# Side-chain changes in a nanobody directed at a Ppx/GppA phosphatase

The starting design was a nanobody modelled against a largely helical surface of a Ppx/GppA phosphatase domain-containing protein from Actinomycetota. All structures and binding outcomes came from computed predictions of the interface, not from measurement.

Target sequence: MNEQPGGLTVSIEDCSIGVSVTGGASFELPLGPQTLLEGPLESADPPSATHLSNALGLVHDHLDDILIEAPTIAAAPSVVAIGEHAVALAHVEIGEQALPAGYKLRRSDTDELFRTLVAEPIAQRQFNPGLEPDHVASIIGTCCVILGIMRRLDLQEIAIVDVLELVG

Starting design: EVKLVESGGGLVQPGGSLRLSCAASGFDFEFYVMGWYRQTPGKQRDLVADILVDGSTNYGDSVKGRFTISRDNTKNTVYLQMNSLKPEDTAVYYCARGGFLFPDDYDYWGQGTQVTVSS

Folding the sequences together gives this model.
Amino acid sequence: MNEQPGGLTVSIEDCSIGVSVTGGASFELPLGPQTLLEGPLESADPPSATHLSNALGLVHDHLDDILIEAPTIAAAPSVVAIGEHAVALAHVEIGEQALPAGYKLRRSDTDELFRTLVAEPIAQRQFNPGLEPDHVASIIGTCCVILGIMRRLDLQEIAIVDVLELVG
Amino acid sequence: EVKLVESGGGLVQPGGSLRLSCAASGFDFEFYVMGWYRQTPGKQRDLVADILVDGSTNYGDSVKGRFTISRDNTKNTVYLQMNSLKPEDTAVYYCARGGFLFPDDYDYWGQGTQVTVSS
Repeated sequence: MNEQPGGLTVSIEDCSIGVSVTGGASFELPLGPQTLLEGPLESADPPSATHLSNALGLVHDHLDDILIEAPTIAAAPSVVAIGEHAVALAHVEIGEQALPAGYKLRRSDTDELFRTLVAEPIAQRQFNPGLEPDHVASIIGTCCVILGIMRRLDLQEIAIVDVLELVG
Repeated sequence: EVKLVESGGGLVQPGGSLRLSCAASGFDFEFYVMGWYRQTPGKQRDLVADILVDGSTNYGDSVKGRFTISRDNTKNTVYLQMNSLKPEDTAVYYCARGGFLFPDDYDYWGQGTQVTVSS
């Protein structure tokens, strides 16, 4: 029973999450940081604990749907997140808008960052080092996506890769 | 410096009632799952009840229908109303902090309050 699926690539877009298994299936979830912001988070500033619980629950439910179709994903040896939203979260964690090659976002650091960001209204949040203006509102939704994935798949880290810097 | 301080324990006769309180400080209370556990000598701590961020609750089988967990986020307090108490409810009751938004393993515990049900 110890099958190891190929690694997962998670593409986080405004309103969709792509999930691809190396050498395997691909899925597209109809939610992303912007849909979470406008939906369960109700664009609240700052969001309430109930808003956050609803957003995380929605991510969890969609991940459950994938796991019904492809249960081996739960044992993925590694996960890579791509897209400008994933990079934005890494920038905030690092405290600057530069992503080192091989960067991995730790779950414990992500938990700590999430607690900080959700306590700050936008007027305060915008001053976090590394947080780009375009992502100030959506970063909470990004946290919900990334933490939802980490927790559902029991990951202690997730690699963040900036595809634009790789391609050149 | 997370602190959880239980109160309300004591001696009560079978069929009686007690209300336990747990005053919490040092963290953003409304964002955490909170719970009550109990322990008798020589045994592991057992879940009595927990209450999630959205207000939903879970109970141990032996206390369903008799105990009610609740929380007041404005007072940073979680409560356990214990009705129809039985001698088997005798234990030290612990308040515990669960996960940030998630039902997780409990990471901070109070000192406990003794509940004794005896005639």

Residues were numbered sequentially along each chain, without an antibody scheme. In the binder's CDR3, F100 lay against target F114, R115 and V118, L101 against L52, L56 and F114, and F102 against L56 and R151, while D104 formed a salt bridge with target R151. In CDR1, F31 met target A49 and L52, and Y32 hydrogen-bonded to target R115. Binder E30 (CDR1) and V53 (CDR2) both rested on target A49.

## 1. V33A and F100L

The first mutant, V33A with F100L, scored far below the starting design. Binder V33 had made no consistent contact, whereas F100 had covered target F114, R115 and V118. The mutant could not be placed reliably, and the two effects could not be separated.

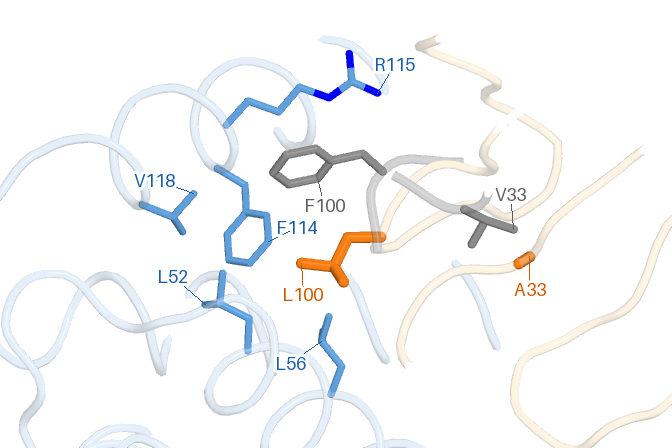
V33A and F100L with target F114, R115 and V118; old side chains are gray, new ones orange and target residues blue. These views use one predicted model apiece and draw its polar contacts as dashes; the text follows the consensus of the predictions, so the two can differ.

## 2. F100L and D104G

Pairing F100L with D104G was predicted to impair binding severely. Leucine removed an aromatic ring, and glycine removed the carboxylate that had paired with target R151. Either loss could explain why no dependable complex emerged.

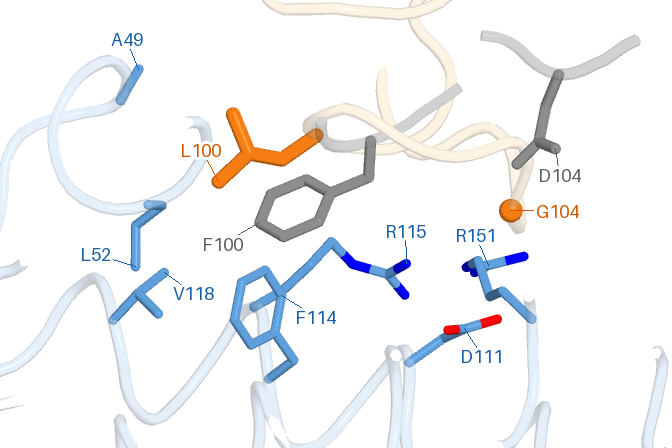
F100L and D104G with target D111, F114, R115 and R151.

## 3. F31I

With F31I alone, predicted affinity was far lower. The CDR1 ring had rested on target A49 and L52, and without it the binder's position was uncertain. Isoleucine is also hydrophobic, so side-chain size or shape probably mattered.

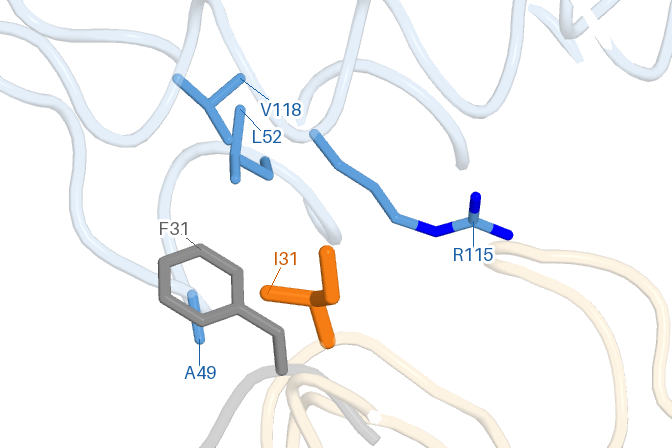
F31I with target A49, L52, R115 and V118.

## 4. F31L and D105E

The mutant carrying F31L and D105E scored far below the starting design, which remained the running best. No reliable arrangement was found. Binder D105 in CDR3 had lacked a stable target partner, making the loss of the F31 ring the likelier, though unproven, cause.

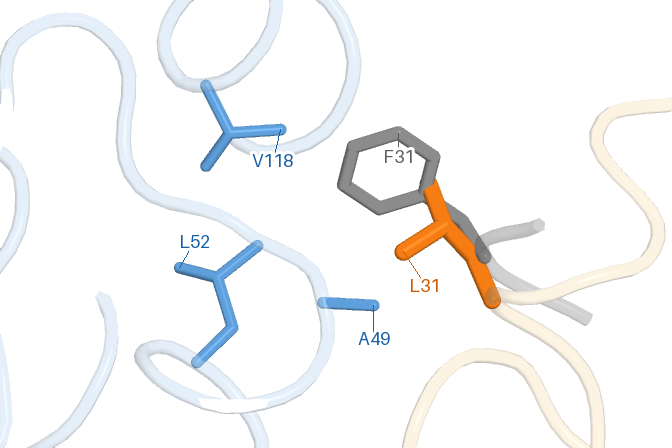
F31L with target A49, L52 and V118.

## 5. E30M and L101M

Together, E30M and L101M were predicted to improve binding, and this mutant became the running best. Binder M30 kept the contact with target A49, while M101 retained target L52, L56 and F114 and added S53. Elsewhere, binder F102 gained target F114, and D104 came near the similarly charged target D111.

Flexible, unbranched methionine may have fitted this mostly nonpolar patch better than leucine. Removing the charge at binder position 30 may also have helped, so neither change could take sole credit.

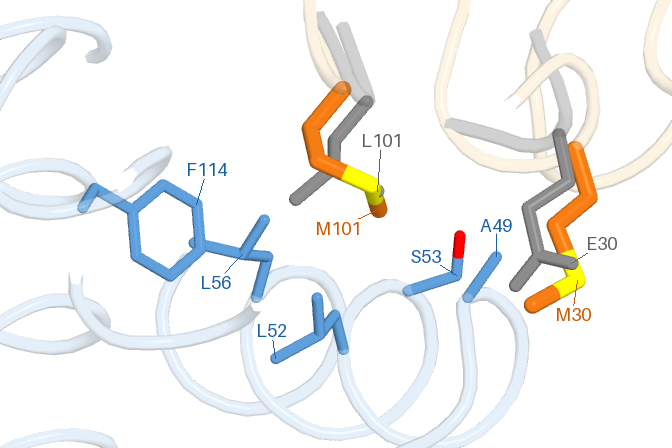
E30M and L101M with target A49, L52, S53, L56 and F114.

## 6. M101F

M101F was expected to hurt binding relative to the new running best. The ring kept methionine's partners and reached target A49, but binder M30 lost A49, F102 lost F114, and F31 lost a contact it had with target S48. The rigid side chain apparently gained ground at its neighbours' expense.

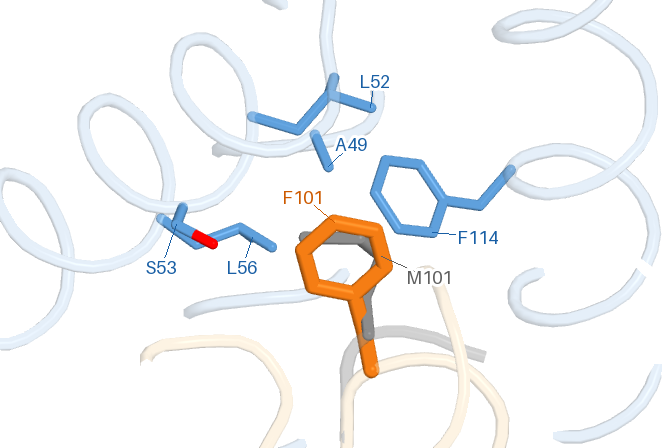
M101F with target A49, L52, S53, L56 and F114.

## 7. F31L

On its own, F31L was predicted to diminish binding greatly. Phenylalanine had spanned target S48, A49 and L52, whereas leucine yielded no trustworthy placement. As with isoleucine, a smaller aliphatic group seemed unable to replace the flat ring.

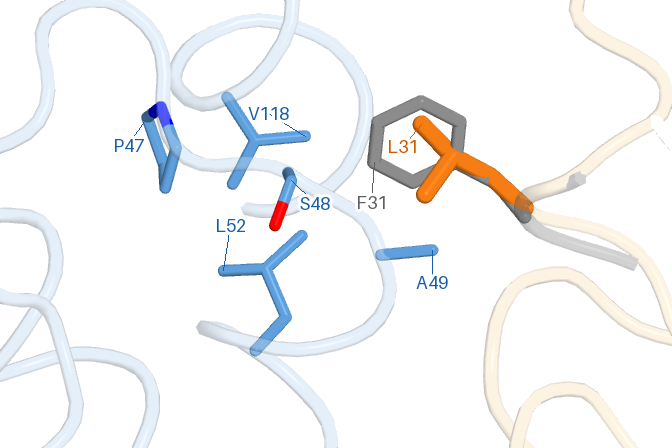
F31L with target P47, S48, A49 and L52.

## 8. F100L

The single change F100L scored far below the running best. The binder's ring had lain against target F114, R115 and V118, and the mutant's contacts could not be assigned. An aromatic face can associate with both phenylalanine and arginine, which may explain why leucine was a poor substitute.

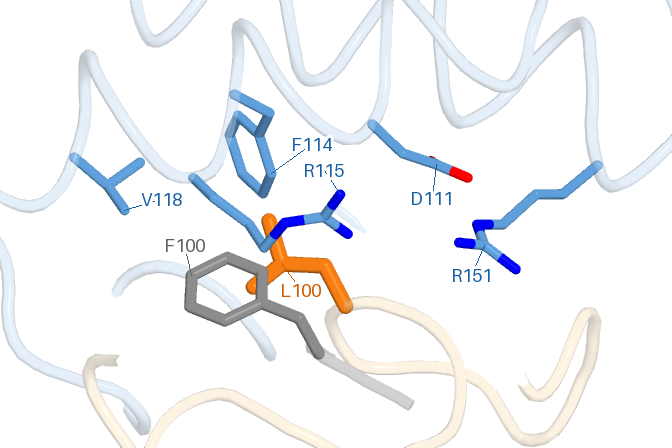
F100L with target F114, R115 and V118.

## 9. S56I and M101F

Combining S56I with M101F gave a far lower predicted affinity. Binder position 56, in CDR2, had no persistent contact before or after. F101 again reached target A49, while M30 lost A49 and F31 lost target S48. These contacts did not explain why the drop exceeded that of M101F alone.

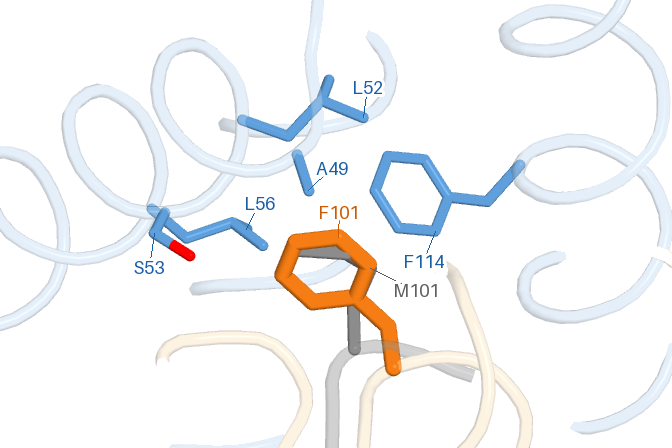
M101F with target A49, L52, S53, L56 and F114.

## 10. M30S

M30S was predicted to boost binding, and it joined M101 in the running best. Methionine had leaned on target A49, whereas serine only grazed it, so added contact did not account for the gain. A small polar residue may simply have been easier to accommodate beside binder F31.

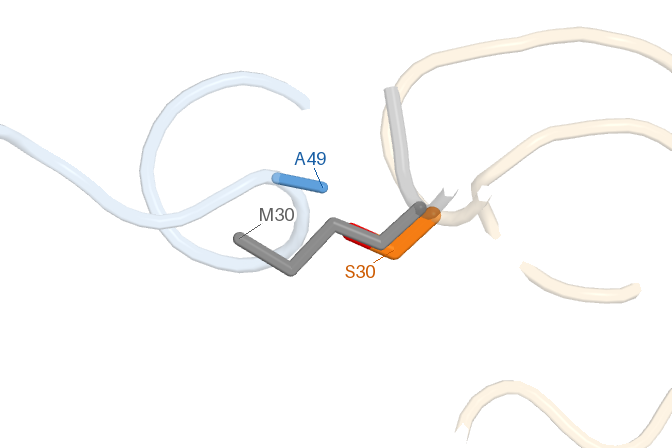
M30S with target A49.

## 11. Y32V and F100L

Y32V with F100L scored far below the updated running best. Binder Y32 had by then only brushed target R115, while F100 still covered F114, R115 and V118. The mutant lacked both rings and had no well-defined position, as had already happened with F100L alone.

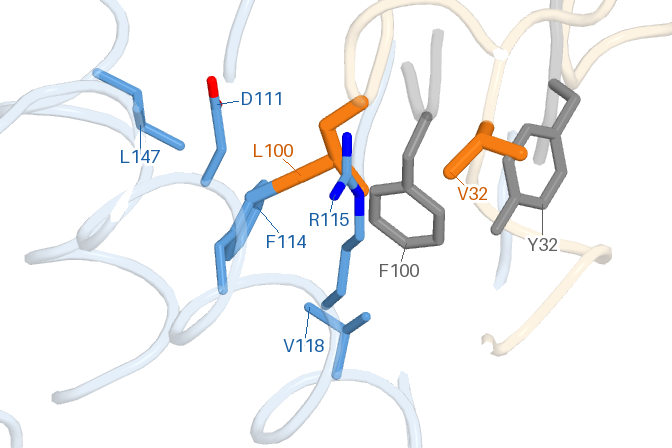
Y32V and F100L with target F114, R115, V118 and L147.

## 12. Y32L

Y32L by itself was expected to hurt binding badly. The complex could no longer be modelled with confidence, which tyrosine's faint contact with target R115 did not explain. The ring may instead have supported the conformation of the binder's loops.

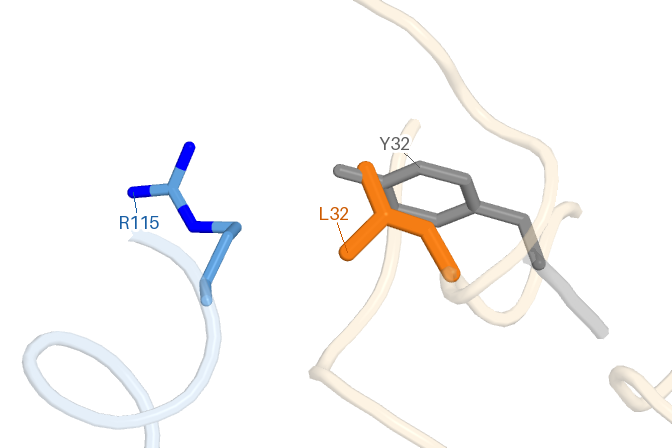
Y32L with target R115.

## 13. D104Y

After D104Y, predicted affinity was far lower. Aspartate had formed a salt bridge with target R151 despite the nearby negative charge of target D111. Tyrosine found no lasting partner, although binder F31 gained target V118. The salt bridge probably outweighed any repulsion from D111.

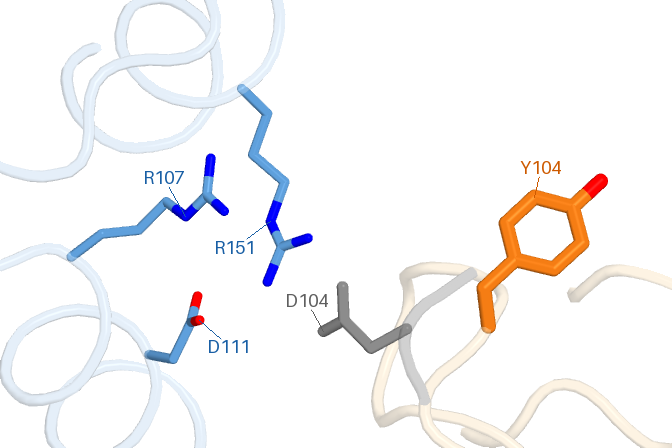
D104Y with target R107, D111 and R151.

## 14. F31T and D54E

The changes F31T and D54E were predicted to impair binding sharply. T31 lost the hold on target S48, A49 and L52, while E54 in CDR2 skimmed target T50 as well as S53, which aspartate had grazed.

The binder shifted, forming backbone hydrogen bonds from F100 to target R151 and from M101 to target S53, and bringing F102 against target G57. However, M101 lost its packing against target S53, L56 and F114, for which the new bonds apparently did not compensate.

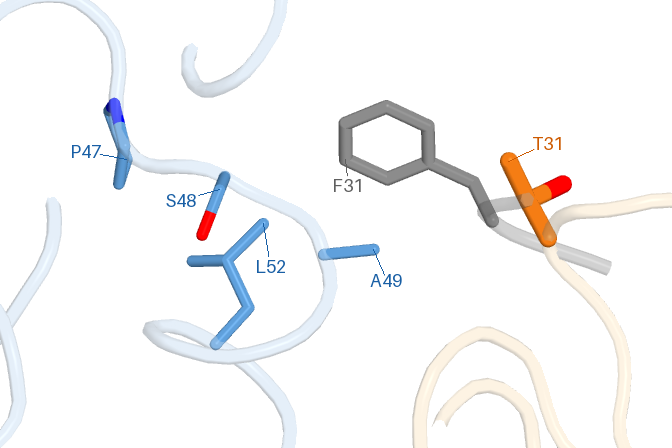
F31T with target P47, S48, A49 and L52.

## 15. F100L and M101F

Introduced together, F100L and M101F scored far below the running best. The original pair had linked the target patches around L52 and F114, but the mutant gave no credible binding geometry. Moving the ring one position along CDR3 evidently did not replace it.

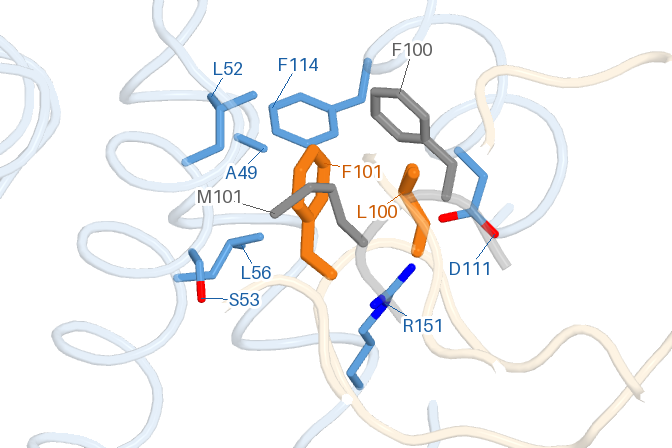
F100L and M101F with target L52, S53, L56 and F114.

## 16. S30T and F31I

S30T with F31I was predicted to diminish binding heavily. Binder S30 had scarcely reached target A49, whereas F31 had covered S48, A49 and L52. The mutant's placement was unresolved, echoing F31I alone and revealing little about threonine.

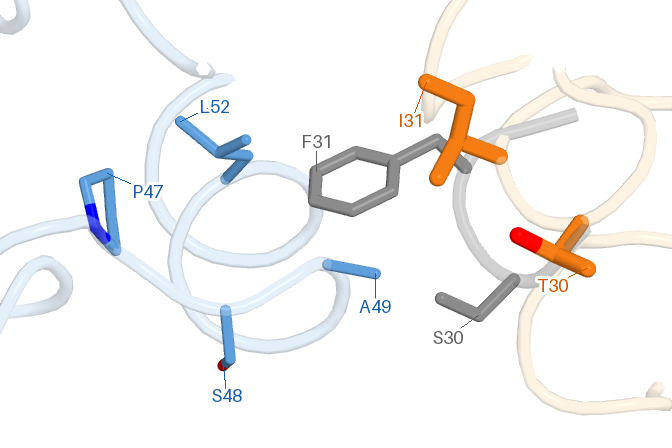
S30T and F31I with target P47, S48, A49 and L52.

## 17. V53L

The CDR2 change V53L scored far below the running best. Valine had sat against target A49, but the larger leucine made only glancing contact. A short, β-branched side chain probably suited this space better.

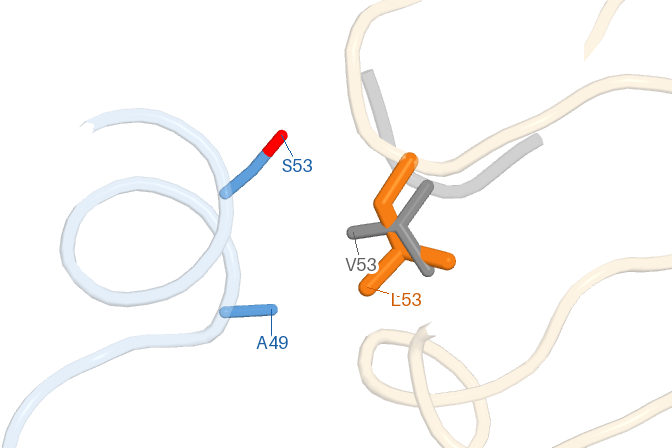
V53L with target A49 and S53.

## The final design and the target's preferences

The overall best was mutant 10, which differed from the starting design by E30S and L101M. It scored far above the start, and its interface was predicted with confidence.

Final design: EVKLVESGGGLVQPGGSLRLSCAASGFDFSFYVMGWYRQTPGKQRDLVADILVDGSTNYGDSVKGRFTISRDNTKNTVYLQMNSLKPEDTAVYYCARGGFMFPDDYDYWGQGTQVTVSS

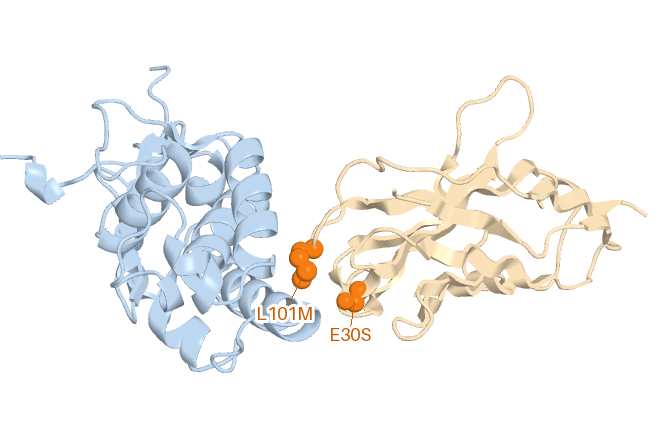
The final complex, with the target pale blue, the binder pale orange and the side chains changed by E30S and L101M as orange spheres.

The predictions favored a hydrophobic interface carried by binder F31 on target S48, A49 and L52, F100 on F114, R115 and V118, and a flexible M101 on L52, S53, L56 and F114. Binder F102, which was never varied, extended it to target L147 and R151. Around this core, they favored a small serine at position 30, tyrosine at 32, compact valine at 53 and aspartate at 104 to pair with target R151. They disfavored aliphatic replacements for the rings at 31, 32 and 100, a rigid phenylalanine at 101, the longer leucine at 53, and loss of the negative charge at 104.